Scientist: The target is a DUF2158 domain-containing protein from Acinetobacter: MGKFNIGDVVYLKSGSPAMTINRLIEERGNVECVWFVENEQKQFIFNEDTLIPKDPKSGFIEVWSNSERSSF

The starting minibinder is: SLNESVDALLDRLENLARRLDRVAKSAATRSVARPTKGLVRYMRRERAERAARGEGAGEDDPGEVDALRLQIAQLRRMIAEAEAS

Predicted structure:
């Protein structure tokens, strides 16, 4: 079912900086995410079920306004 | 290890994330701690909501357990590096 591929931009469902998938970890849907802060790269492994492809604070995700029928 | 539950792993992860936030010397290192604390709150809320619906009696998801263990190991390394420098 793999939801993401290397190079995809993702966010934690709970909020995070934009992250790029760097590596798929075999078994159980874990992925290594990378991002930069100033001149330093960080990486961290998350389960794909905690990730979404859109910034949850952007206003296009159902969390923002679930009762509206806005179309974009 | 004794096959810790997701709840026990979340407690450990939260404690490590708070510790990392205290000892971090760069914004880059802190950028791990804050999202990790948010993730713990999110996962606790999701598990509580499942339990309230009567769906939380099942076994923990192996993928969640694996992710939490890897995250704990990563935070321990980052804390050790921050404390050593």
């Amino acid at each position: 079912m793999g939801k993401f591929n290397i190079g995809d931009v993702v966010y934690l469902k709970s909020g995070s900086p934009a992250m790029t998938i760097n590596r798929l970890i075999e078994e159980r849907g874990n992925v290594e995410c990378v991002w930069f802060v100033e001149n330093e790269q960080k990486q961290f492994i998350f389960n794909e079920d905690t990730l979404i492809p859109k910034d949850p604070k952007s206003g296009f995700i159902e969390v923002w306004s679930n009762s509206e029928r806005s179309s974009f | 290890s004794l096959n810790e539950s997701v709840d026990a792993l979340l407690d450990r992860l939260e404690n490590l994330a708070r510790r990392l936030d205290r000892v971090a010397k760069s914004a880059a290192t802190r950028s791990v701690a804050r999202p990790t604390k948010g993730l713990v709150r999110y996962m606790r809320r999701e598990r509580a909501e499942r339990a309230a619906r009567g769906e939380g009696a099942g076994e923990d998801d192996p993928g969640e357990v694996d992710a939490l263990r890897l995250q704990i190991a990563q935070l321990r390394r980052m804390i050790a590096e921050a404390e050593a420098s």

Where do they meet?

Colleague: Mostly along the target's strands. On binder helix 2, Val32 lies against target Trp35, Lys42 and Phe44, and Leu39 against target Leu12, Phe46 and Thr50. Helix 3 runs past target Phe44, Ile45 and Asn47. All these complexes are computed, so structures and outcomes alike are predictions rather than measurements.

Scientist: Binder Tyr42, in helix 2, rests on target Lys13 and Ser14. What does Y42E do?

Colleague: Predicted affinity falls, and no reliable bound arrangement emerges. Glutamate could in principle pair with the lysine, but the ring's packing is probably worth more.

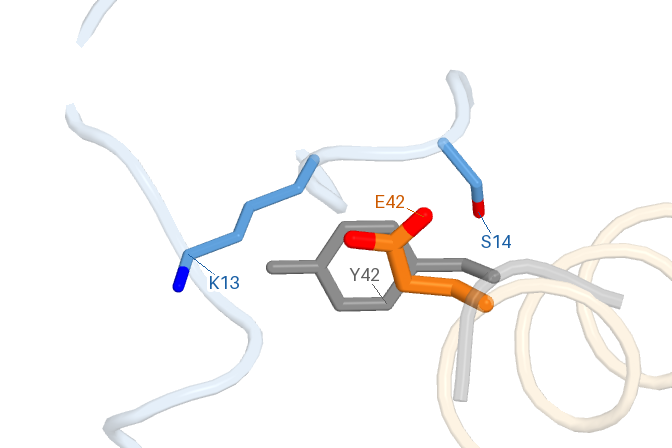
Y42E beside target Lys13 and Ser14, with the old side chain gray, the new one orange and target residues blue. The close-ups each come from a single predicted structure, whose polar contacts are dashed; only those that persist from model to model count as bonds in the text.

Scientist: In helix 3, binder Leu70 touches target Ile45. How about L70Y?

Colleague: It is strongly disfavored by the calculation. The binder's placement becomes uncertain; perhaps a rigid ring fits poorly in leucine's space.

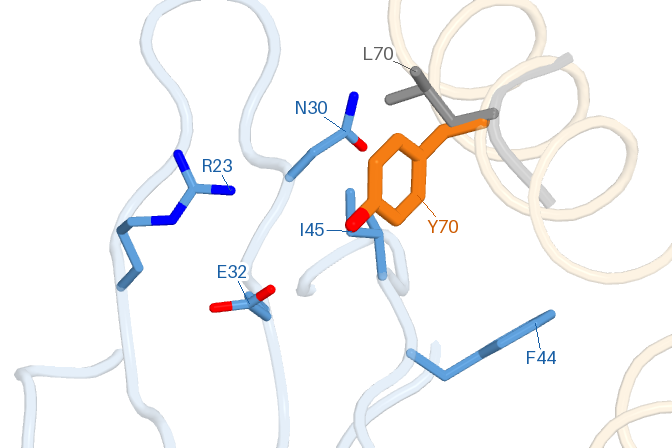
L70Y overlaid on the starting pose, near target Asn30, Phe44 and Ile45.

Scientist: Binder Thr29, in helix 2, only grazes target Lys42. And T29H?

Colleague: Computed binding goes down sharply, leaving no dependable pose. So light an original contact doesn't explain the loss.

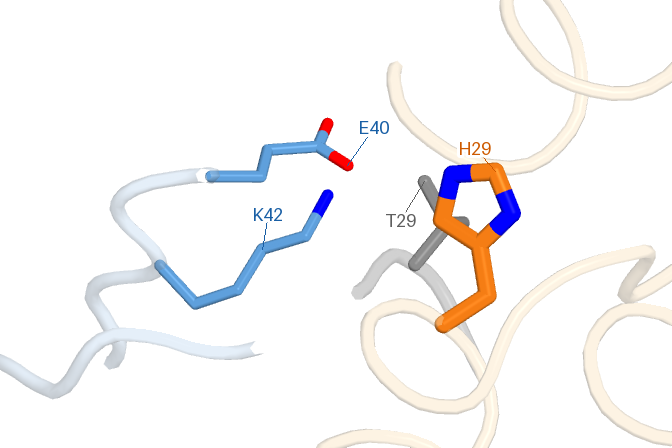
T29H with target Glu40 and Lys42.

Scientist: What about Q74V, where the binder's helix 3 glutamine lies against target Phe44?

Colleague: The modelled interface deteriorates badly, and new contacts can't be assigned. Valine is shorter and less suited to helices, so it may sacrifice both reach and stability.

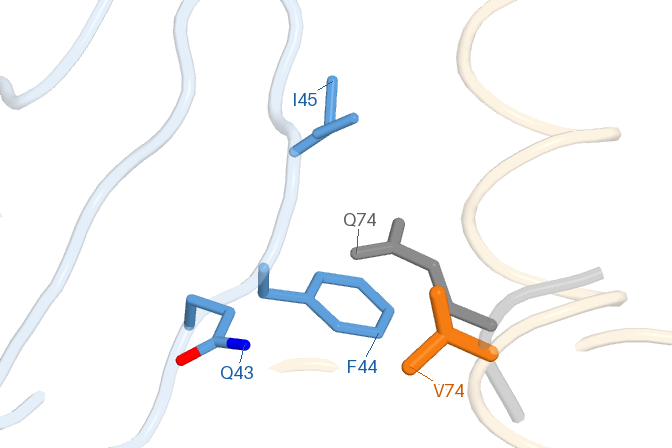
Q74V with target Gln43, Phe44 and Ile45.

Scientist: Binder Ala28, in helix 2, sits among target Val37, Glu40 and Lys42. What happens with A28W?

Colleague: Predicted affinity falls steeply. There is no trustworthy complex to inspect, but tryptophan plausibly overfills a space suited to a methyl group.

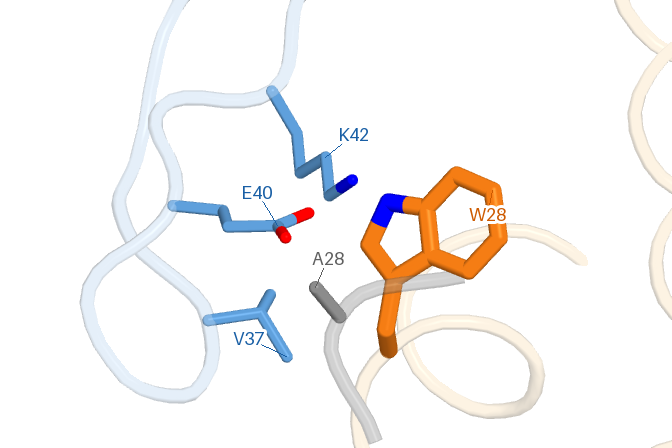
A28W with target Val37, Glu40 and Lys42.

Scientist: On the same helix, Ser31 hydrogen-bonds to target Trp35. How does S31D fare?

Colleague: It is predicted to be highly deleterious, with the docking unresolved. Aspartate can accept a hydrogen bond too, but burying its charge here may be costly.

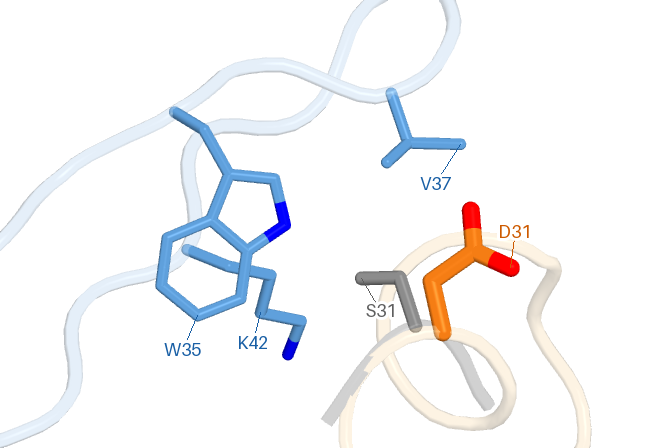
S31D overlaid on the starting pose, near target Trp35, Val37 and Lys42.

Scientist: Binder Leu75, in helix 3, meets target Phe44. What follows from L75V?

Colleague: Computed binding goes down a long way, and the binder finds no convincing position. Valine stays hydrophobic but probably can't reproduce leucine's fit against the ring.

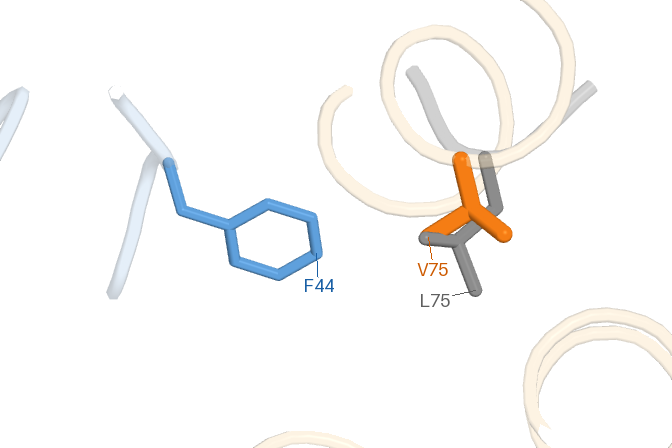
L75V with target Phe44.

Scientist: Back at binder Ala28, next to target Val37, Glu40 and Lys42, what does A28D give?

Colleague: The calculation heavily disfavors it and offers no firm pose. Target Glu40 might repel the acid, though with tryptophan also losing, limited room is the simpler inference.

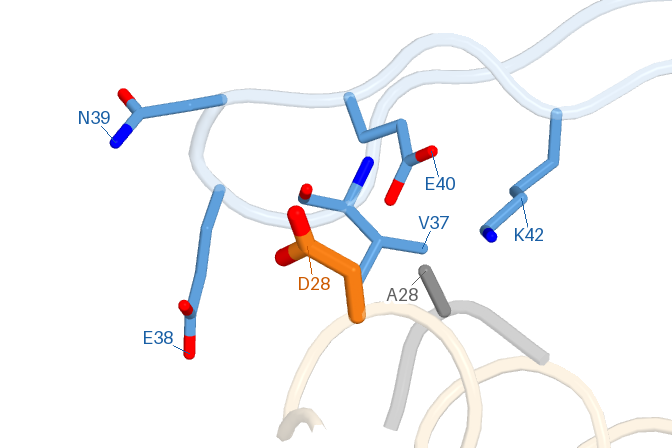
A28D with target Val37, Glu38, Glu40 and Lys42.

Scientist: And L75Y, replacing the binder leucine on target Phe44 with an aromatic?

Colleague: Predicted affinity falls greatly, and the binding geometry is unclear. Rings can stack, but this spot seems to prefer leucine's shape.

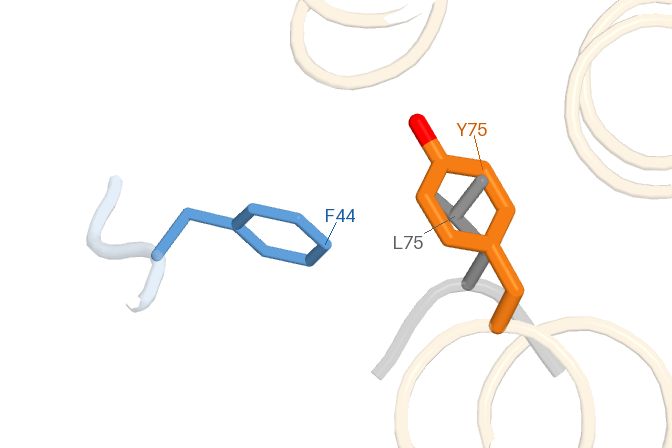
L75Y with target Phe44.

Scientist: L70D puts an acid where the binder's leucine touches target Ile45. What is the result?

Colleague: The modelled interface deteriorates severely, with no credible arrangement left. A short, charged side chain is presumably a poor partner for isoleucine.

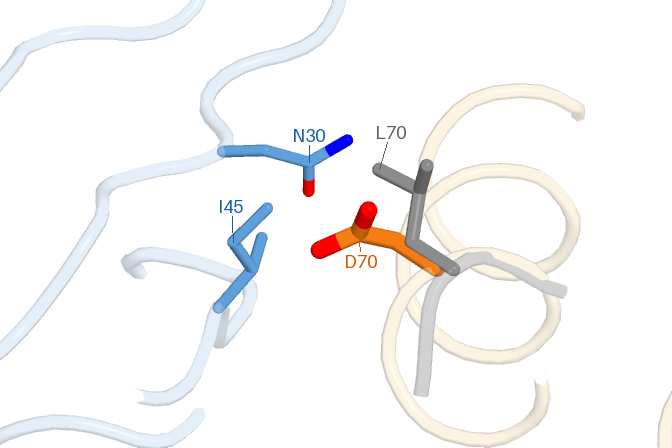
L70D overlaid on the starting pose, near target Asn30 and Ile45.

Scientist: How about L70V at that same contact with target Ile45?

Colleague: It is disfavored, though less than tyrosine or aspartate. Its pose is also uncertain, but the series suggests that aliphatic character helps and leucine's length matters too.

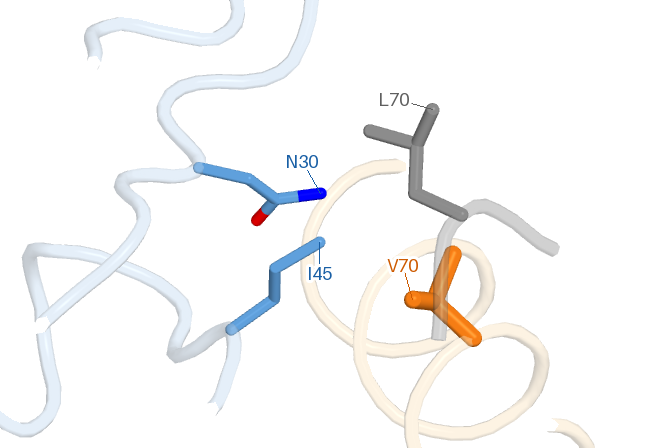
L70V with target Asn30 and Ile45.

Scientist: L75Q places an amide where the binder's leucine meets target Phe44. What then?

Colleague: Computed binding goes down sharply, without a reliable complex. Glutamine is roughly leucine's size, so a nonpolar surface probably counts alongside shape.

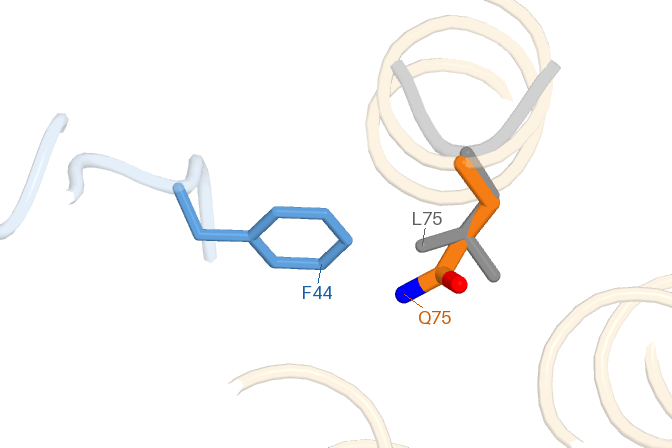
L75Q overlaid on the starting pose, near target Phe44.

Scientist: Binder Pro35, in helix 2, just brushes target Leu12 and the loop from Ser14 to Pro17. What does P35I do?

Colleague: Predicted affinity rises greatly, and this design replaces the start as the current lead. Binder Ile35 nestles against target Leu12, Ser16, Pro17 and Trp35. Elsewhere, binder Ser26 gains a hydrogen bond to target Glu40, and binder Asp66 is no longer close to the like-charged target Glu27. Isoleucine probably fills an underused hydrophobic patch. It also restores the backbone NH that proline lacks, which may steady the helix.

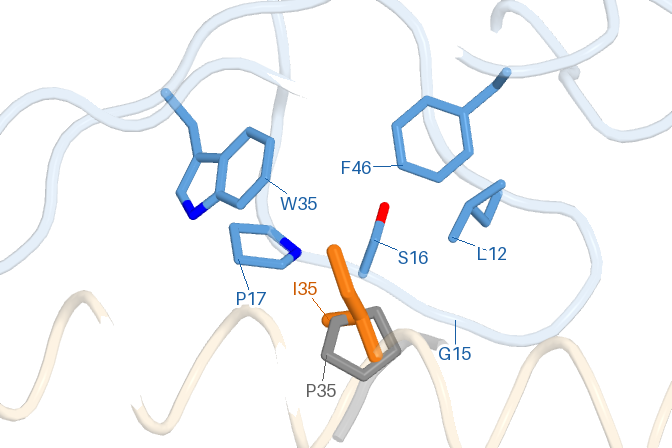
P35I with target Leu12, Ser16, Pro17 and Trp35.

Scientist: With Ile35 carried forward, what about S31P, at the binder serine bonded to target Trp35?

Colleague: It is predicted to be very deleterious. Binder Pro31 loses that bond and only skims target Val37. The binder also loses contacts from Ser26 to target Glu40, Val32 to target Lys42, and Pro62 to target Arg28. Proline may distort the helix, and together with the aspartate result this suggests a need for serine's small, neutral hydroxyl.

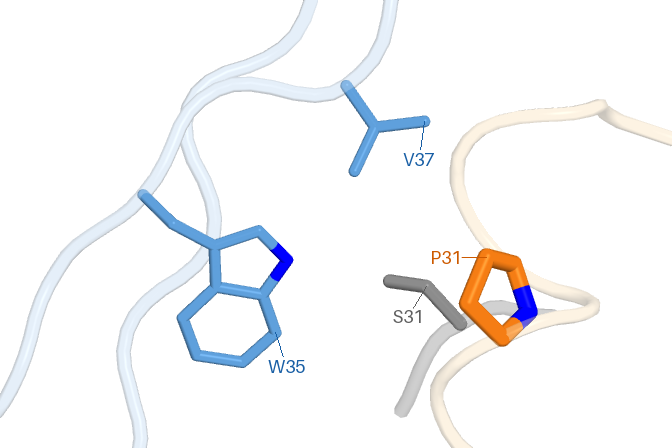
S31P with target Trp35 and Val37.

Scientist: Binder Gly63, early in helix 3, hydrogen-bonds through its backbone to target Asn30 and Asn47. And G63L?

Colleague: The calculation favors it, so it joins P35I in the current lead. Binder Leu63 trades those bonds for packing against target Arg28, while binder Gln74 now touches target Ile45 and hydrogen-bonds to its backbone. Binder Asp61 is no longer near the like charge of target Asp49. In exchange, binder Pro62 leaves target Arg28, and binder Leu70 leaves target Ile45. Leucine suits helices better than glycine, and helix 3 may settle into a better position.

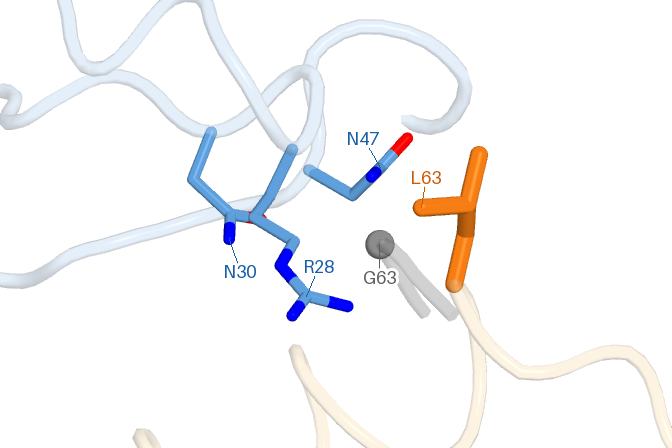
G63L with target Arg28, Asn30 and Asn47.

Scientist: Binder Leu70 now rests on target Asn30. How does L70Y fare in this setting?

Colleague: Computed binding goes down steeply. The tyrosine reaches target Ile25 and Ile45, and binder Ala67 meets target Asn47. However, binder Asp66 loses its salt bridge to target Arg28, and binder Met78 comes off target Lys42. The bulky ring seems to make its contacts by displacing others along the helix.

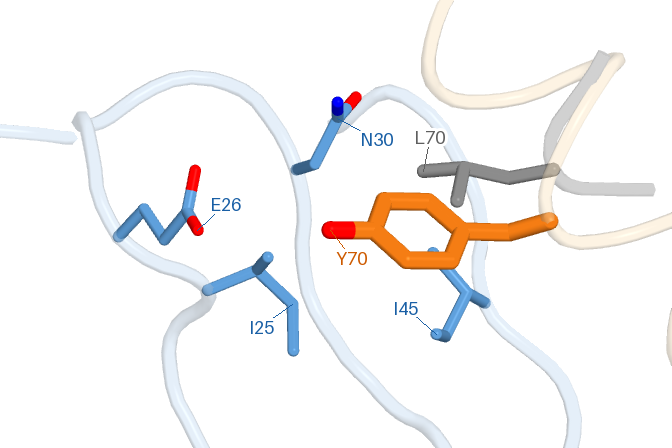
L70Y with target Ile25, Asn30 and Ile45.

Scientist: Next door, binder Gln71 lies on target Phe44 and hydrogen-bonds to the backbone of target Ile45. What about Q71D?

Colleague: The modelled interface deteriorates drastically, and the binder can't be placed with confidence. Aspartate is shorter and its side chain cannot donate a hydrogen bond, so it likely forfeits both interactions.

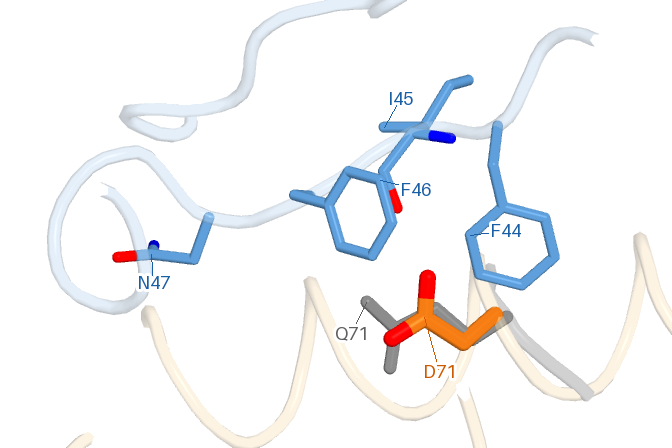
Q71D with target Phe44, Ile45, Phe46 and Asn47.

Scientist: And L75F, at the binder leucine contacting target Phe44?

Colleague: Predicted affinity falls. The new ring still touches target Phe44, but binder Met78 loses contact with target Lys42. As with valine, tyrosine and glutamine, leucine's particular fit appears hard to replace.

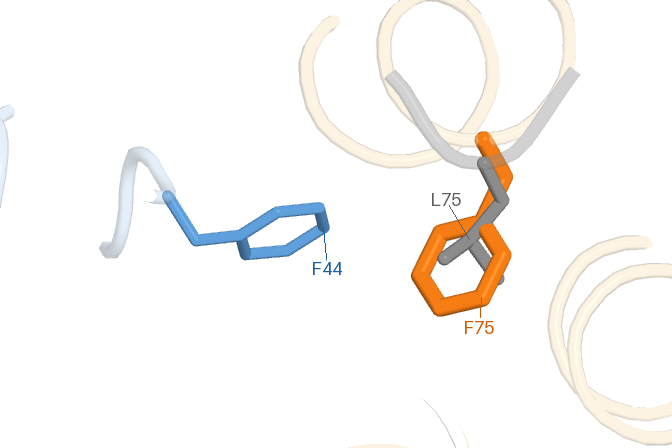
L75F with target Phe44.

Scientist: Which design comes out best overall?

Colleague: The one carrying P35I and G63L, with predicted affinity far above the start: SLNESVDALLDRLENLARRLDRVAKSAATRSVARITKGLVRYMRRERAERAARGEGAGEDDPLEVDALRLQIAQLRRMIAEAEAS

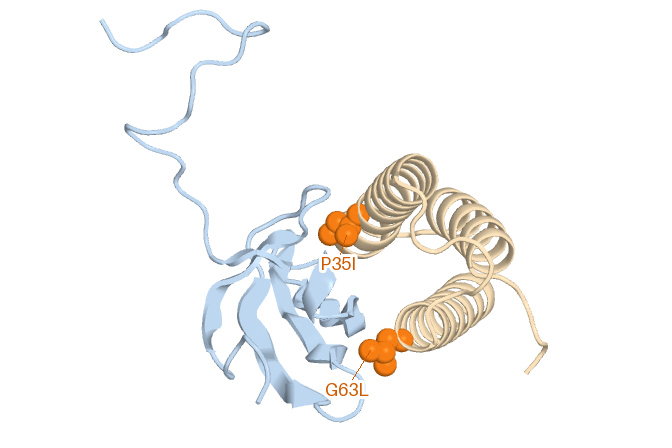
The final complex, with the target pale blue, the binder pale orange and the changed side chains, Ile35 and Leu63, as orange spheres.

Scientist: So what does this target want from a binder?

Colleague: The predictions favor well-fitted aliphatic side chains: isoleucine at binder position 35 against target Leu12 and Trp35, leucine at 63 against target Arg28, leucine at 70 beside target Asn30, and leucine at 75 on target Phe44. They also favor neutral hydrogen-bonding groups, with binder Ser31 engaging target Trp35, and binder Gln71 and Gln74 reaching the backbone of target Ile45. On helix 2, they support keeping the small Ala28, the aromatic Tyr42, and Thr29, which hydrogen-bonds to target Lys42 in the final design.

The calculations argue against acids at binder positions 28, 31, 42, 70 and 71, proline at 31 or 35, rings at 28, 29, 70 and 75, valine at 70, 74 and 75, and glutamine at 75.